The target is an S-layer family protein from Thermosediminibacter litoriperuensis.

Target sequence: MGVSRQEMAAVLVRAMNLEKEAALMSDSEVESLLAFKDESEIEPWAMKYVAAAVKYGLIKGNPDGTFGSKDFTRRDQAAAVIFRLLKQKRRV

Starting minibinder sequence: SNAEGFKILEEMLKQVIKYIKKMKKLLDAGDKDEKKYNKIFKKIMKVFNKAEEKLKNKPKFKEVVEMFKEEAEKAFKELMKEIKAAQ

The predicted pose of the binder on its target:
Amino acid sequence: MGVSRQEMAAVLVRAMNLEKEAALMSDSEVESLLAFKDESEIEPWAMKYVAAAVKYGLIKGNPDGTFGSKDFTRRDQAAAVIFRLLKQKRRV
Amino acid sequence: SNAEGFKILEEMLKQVIKYIKKMKKLLDAGDKDEKKYNKIFKKIMKVFNKAEEKLKNKPKFKEVVEMFKEEAEKAFKELMKEIKAAQ
């Protein structure tokens, strides 16, 4: 049993100090960010975390248009935080 | 508990992010001194190792730290290649 992708989204959002931003998202912004084929699989508690993680490039959906919220976290997701910070043109 | 494991991961990532920001300042300044990058990366690895020790009895969380360590090593290798190529 690993850490699920929706659980990892929450950890990353908290580690990036983006919880306030996530909480303040409107329902329409969340809906637009969570336009995945399997959006209904994302648990209600995780929706704003997943939306914020997607918005800020901390995690991506799958190529087939799913998010895979119950799948275990993959190695490429661990790298996203490191690469995003290193590749940004401007400081936070 | 699961809550404790997530808190350890969160605190680990906060510290790693702090060091990555320091490394980015060197990149933005065009600093090509590899010793400075290696010093920061050693601190990042120390943060991972401390988190692994705290998670020794929580294998699902320890596995996540191992994934972060591996990806950070890959990213650092690529960064050093870019710095060498820019000289």

Every structure described here, and every gain, loss or tie in binding, is a computational estimate rather than a measurement.

The first mutant changes K to A at position 24, in the binder's first helix, where the lysine lies against target Q88 and hydrogen-bonds to its backbone. The change probably makes no difference to predicted binding. The alanine meets target K89 instead, while nonpolar contacts elsewhere are both gained and lost. The hydrogen bond appears dispensable, and the starting sequence remains the working design.

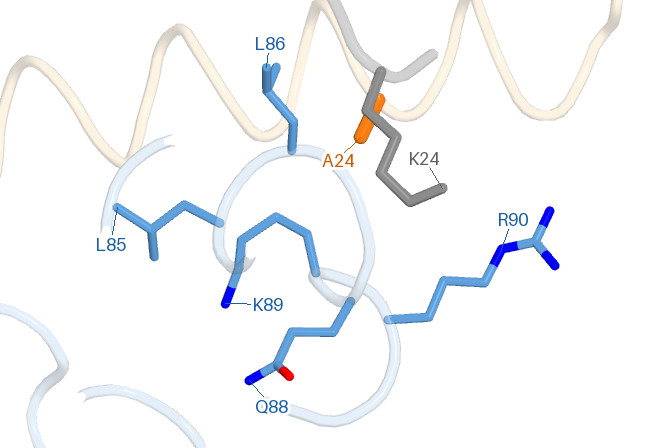
K to A at position 24 near target Q88 and K89, with the old side chain gray, the new one orange and target residues blue. Only one of the repeated predictions is pictured each time, with dashes for its possible hydrogen bonds; the text counts only contacts that most of the models share.

The next mutant pairs K to A at position 24 with K to A at position 25. Binder K24 reaches target Q88, whereas its neighbor has no lasting contact with the target. As a result of these changes, predicted affinity is neither gained nor lost. A24 only grazes target L85 and L86, and A25 stays out of the interface. Neither lysine seems essential, but the pair is not adopted.

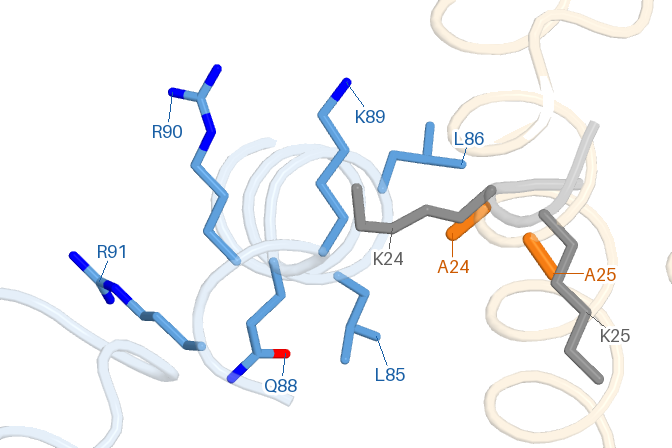
K to A at positions 24 and 25, with target L85, L86 and Q88 through R91.

In the binder's third helix, A to I at position 72 enlarges a residue that just brushes target I82. The computed affinity roughly equals that of the working design. Both the isoleucine and binder F68 now rest against target I82. There seems to be room for a larger nonpolar group but little reward for it, so the alanine stays.

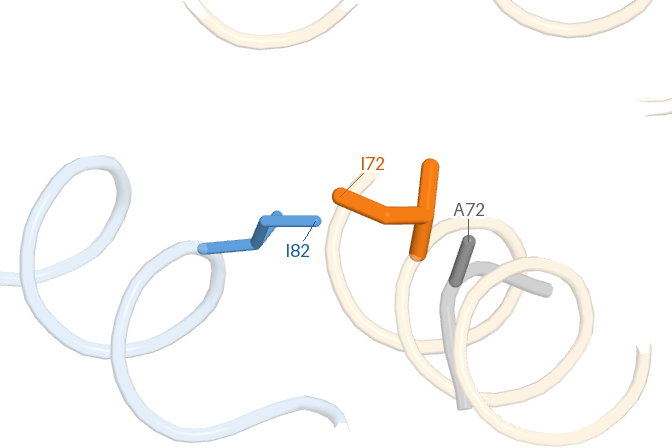
A to I at position 72, beside target I82.

L to K at position 13 replaces a first-helix leucine that sits against target A15. This change is predicted to impair binding severely. The mutant has no reliably modelled bound arrangement, so its contacts cannot be read. A likely reason is that the lysine brings a charge to the nonpolar patch around target V11, L12 and A15, where shedding water is costly. The leucine is retained.

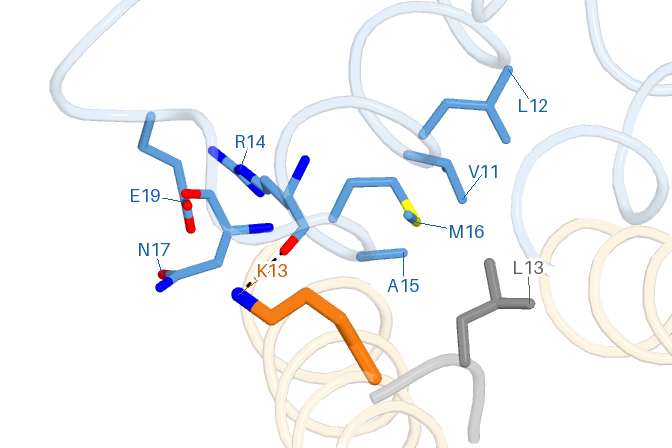
L to K at position 13, with target V11, L12, R14, A15 and nearby residues.

Another mutant combines L to K at position 9 with K to M at position 60. Binder L9, in the first helix, lightly touches target V11, and binder K60, in the third, lies along target M1 and G2. With these changes, much of the predicted affinity is lost, and they are dropped. The complex cannot be modelled with confidence. Adding a charge beside target V11 could be responsible, as could removing one near the start of the target chain, but the two effects cannot be separated.

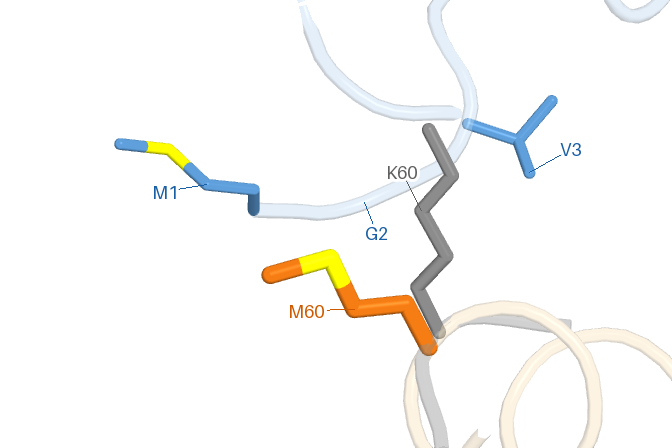
K to M at position 60, laid onto the earlier design's pose, with target M1, G2 and V3.

E to K at position 70 reverses the charge of a third-helix residue that forms a salt bridge with target R75. The mutant's modelled affinity is about level with that of the working design. The lysine lies against the arginine despite their like charges, and binder E71 takes over the salt bridge. That neighboring acid may cushion the reversal. The working design keeps E70.

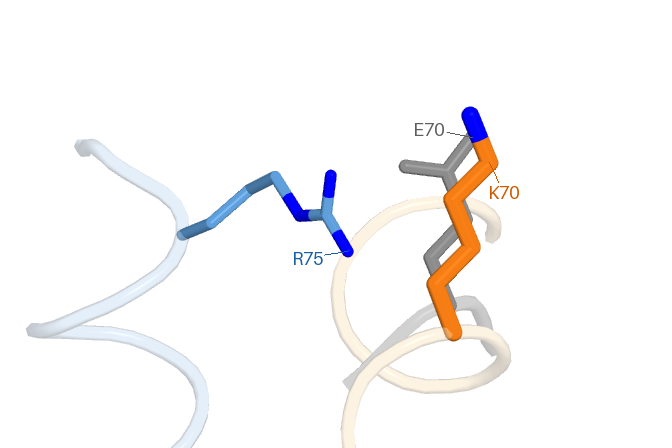
E to K at position 70, next to target R75.

The next changes are I to L at position 20 and K to R at position 60. In the binder, I20 contacts target I82, L85 and L86, while K60 runs along target M1 and G2. Together they are predicted to improve binding, and this mutant becomes the working design.

The leucine keeps target L85 and L86 but gives up I82, which binder F68 picks up. Binder L13 and V64 lose their hold on target A15 and M8, respectively. The arginine preserves the lysine's contacts and adds a hydrogen bond to the backbone of target G2 and a salt bridge with target E7. Its broad guanidinium group can serve several partners at once, which is a plausible source of the gain, although neither change is tested alone.

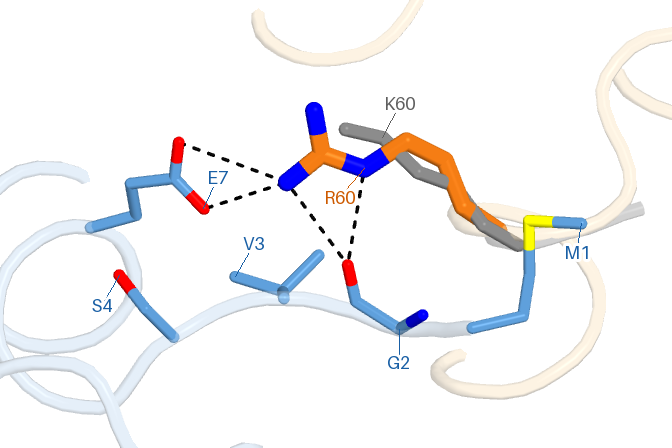
K to R at position 60, with target M1 through S4 and E7.

A to V at position 75 alters a third-helix alanine that touches target F83. Affinity toward the target is predicted to be neither gained nor lost. The valine leans on target I82 instead, apparently trading one nonpolar contact for another of similar worth. The change is not kept.

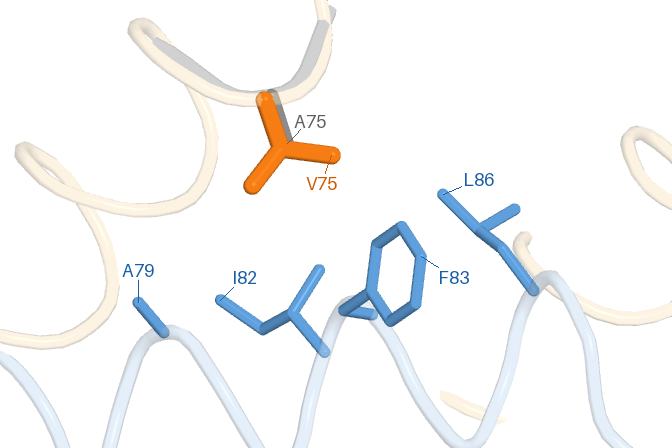
A to V at position 75, among target A79, I82, F83 and L86.

V to W at position 64 puts a large ring in the third helix, where the valine contacts target V3. The expected affinity matches that of the working design. The tryptophan reaches target V3 and M8 and hydrogen-bonds to target T73. However, binder F6 and F61 both lose target V3, and binder R60 loses target M1. The ring may win its contacts at its neighbors' expense, and the valine stays.

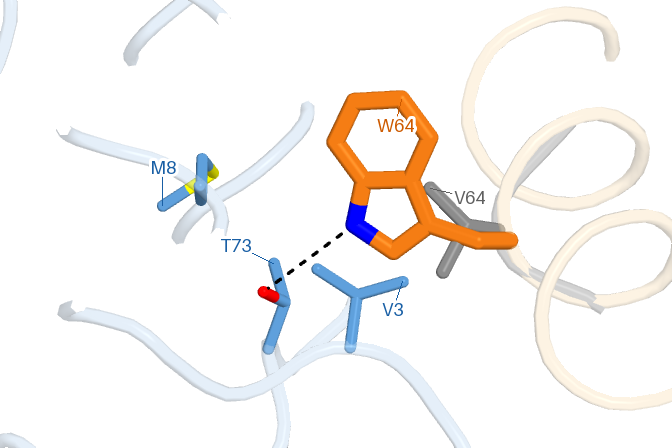
V to W at position 64, with target V3, M8 and T73.

K to A at position 24 now returns, on a binder carrying L20 and R60. Here the lysine touches target L86 and Q88 and hydrogen-bonds to the Q88 backbone. The change is predicted to improve binding, and it joins the working design.

The alanine keeps only the contact with target L86. A small, helix-favoring residue may suit that leucine better once binder L20 sits a turn away, but the contacts do not explain why the same change is neutral in the starting sequence. Its value seems to depend on the rest of the binder.

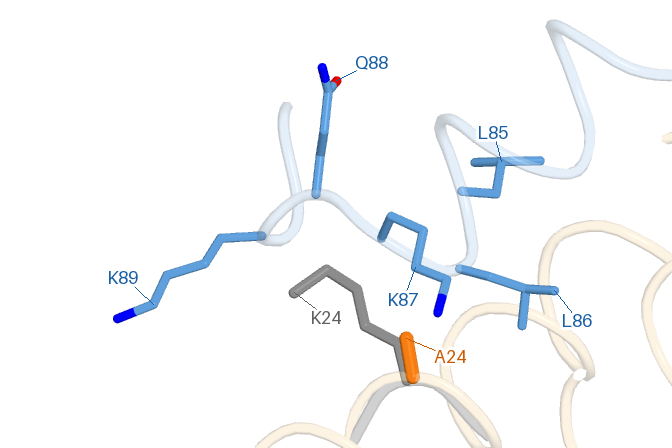
K to A at position 24, with target L85 through K89.

The following mutant has K to Q at position 21 and E to A at position 71. Binder K21, in the first helix, sits near the like charge of target R90, and binder E71 lies against target R75 and A79. These changes leave the computed affinity essentially where it was. The glutamine removes the charge pairing and skims target M16. The alanine keeps only target A79, and binder M67 loses target R74. Relieved repulsion might offset lost contact, or both might be minor. Neither change is carried forward.

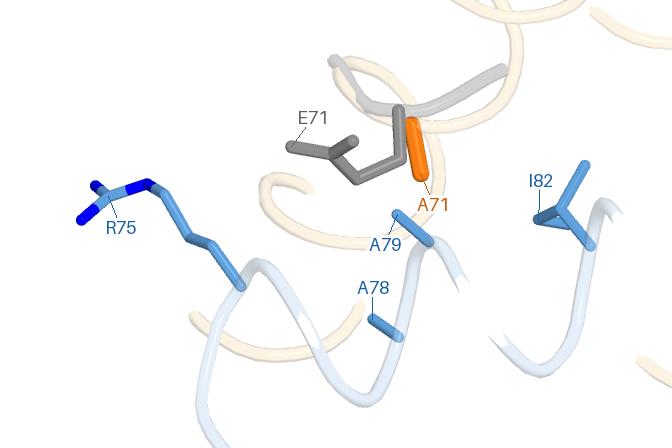
E to A at position 71, with target R75, A78, A79 and I82.

D to E at position 28 comes with E to K at position 53. The aspartate, in the binder's first helix, makes glancing contact with target K89, while the glutamate, in the second helix, has no steady partner on the target. The predicted affinity is on a par with the working design's. The longer acid still only grazes target K89, and the new lysine stays clear of the interface. Both sites look peripheral and are left as they were.

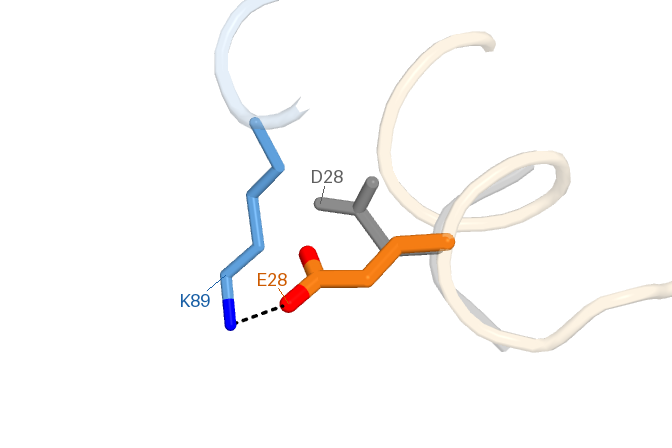
D to E at position 28, near target K89.

D to E at position 28 is then combined with E to A at position 71, altering the binder residue that brushes target K89 and the one that meets target R75 and A79. The combination is expected to have no real effect on binding and is set aside. Binder E28 remains marginal, A71 keeps target A79, and M67 again loses target R74. Two ties with different companion changes suggest that binder E71 contributes little while E70 is there to pair with target R75.

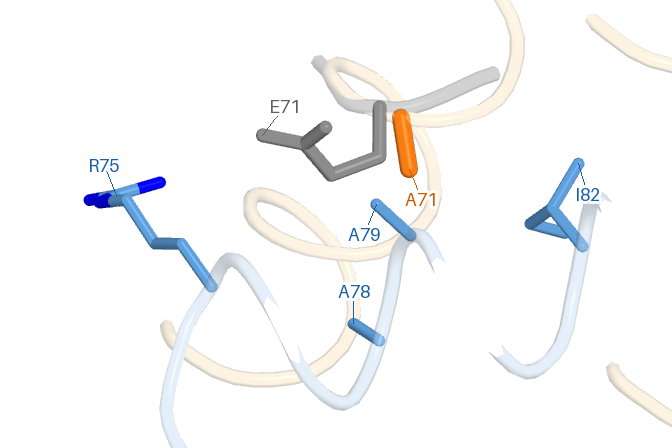
E to A at position 71, shown against target R75, A78, A79 and I82.

The next mutant has L to F at position 13 and K to G at position 14. In the working design, L13 only skims target V11, L12 and A15, and K14 rests on target A15. As a result of the pair, modelled affinity is neither gained nor lost, so it is not adopted. The phenylalanine settles against target M8, V11 and L12. The glycine has little contact with target A15, which binder I17 also loses. Better nonpolar contact could be cancelled by these losses or by glycine's tendency to loosen a helix.

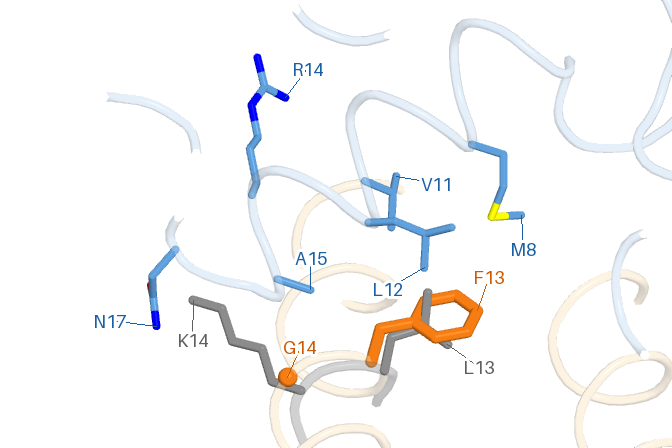
L to F at position 13 and K to G at position 14, with target M8, V11, L12, R14, A15 and N17.

L to F at position 13 is also tried with E to R at position 63. The leucine lies loosely over target V11, L12 and A15, and the third-helix glutamate just reaches target M1 and G2. The expected affinity about equals that of the working design, which stands. Binder F13 again meets target M8, V11 and L12, and R63 hydrogen-bonds to the backbone of target M1, while binder K74 comes near the like-charged target R75.

This second tie, without glycine, weakens the idea that glycine hides a benefit. Position 13 seems to need nonpolar character more than extra bulk.

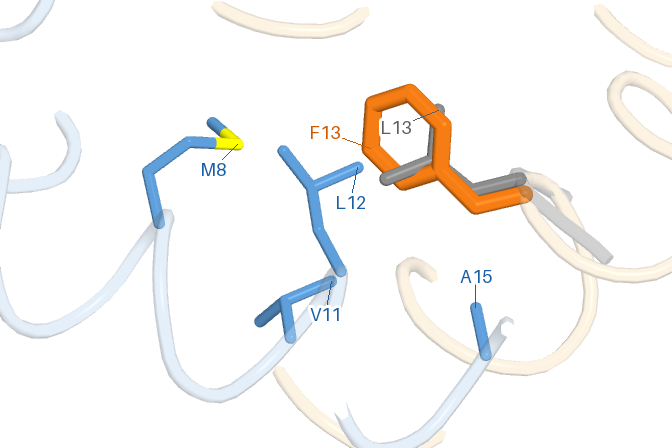
L to F at position 13, with target M8, V11, L12 and A15.

F to D at position 61 and M to Y at position 67 both alter the binder's third helix. The phenylalanine covers target V3, and the methionine extends across target T73, R74, R75 and A78. These changes are predicted to weaken binding sharply and are discarded. The aspartate hardly reaches target V3, and the tyrosine retains only target R75. In the first helix, binder I17 loses target L85, and M23 and A24 lose target L86.

A charge beside a valine, or a rigid ring in place of a flexible chain, may shift the whole binder. Neither change can be blamed alone.

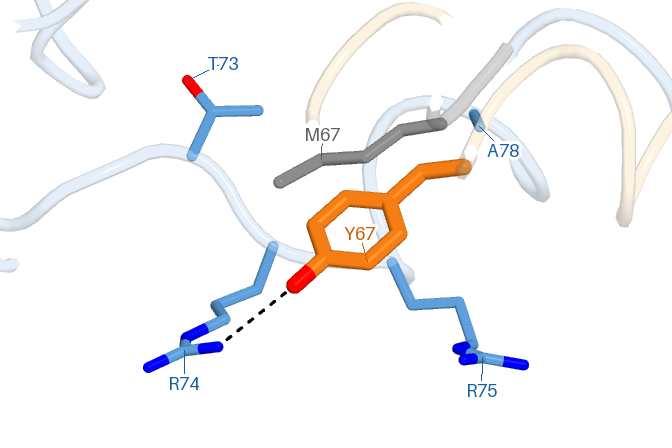
M to Y at position 67, with target T73, R74, R75 and A78.

The best design overall carries I to L at position 20, K to A at position 24 and K to R at position 60. It is predicted to bind far better than the starting sequence, through a confidently modelled interface.

Final sequence: SNAEGFKILEEMLKQVIKYLKKMAKLLDAGDKDEKKYNKIFKKIMKVFNKAEEKLKNKPRFKEVVEMFKEEAEKAFKELMKEIKAAQ

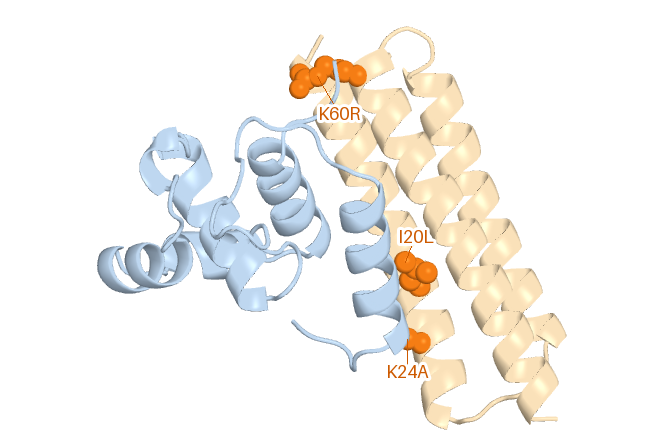
The final complex, with the target pale blue, the binder pale orange and the side chains that differ from the start as orange spheres.

The predictions favor a mostly nonpolar face built from the binder's first and third helices. In the first, binder F6 and L9 cover target V11, I17 spans target A15, M16 and L85, and L20, M23, A24 and L27 gather around target L86. Position 13 accepts leucine or phenylalanine, and alanine is preferred to lysine at position 24 once L20 and R60 are present. In the third helix, binder F61 and V64 cover target V3, F68 meets target M8, A78 and V81, and the flexible M67 lies along target T73, R74, R75 and A78.

Around that face, the models favor arginine at binder position 60, which is introduced together with L20 and reaches both target E7 and the G2 backbone. Binder E70 and E82 pair with target R75 and K87, although the acid at position 70 is replaceable when E71 is present. Extra bulk at binder positions 13, 64, 72 and 75 brings no predicted gain, nor do the changes tried at 25, 28 and 53. The clearest thing to avoid is lysine at position 13. The pairings of K9 with M60 and of D61 with Y67 also fare very poorly, so the predictions favor keeping charges away from the binder positions that cover the target's nonpolar side chains.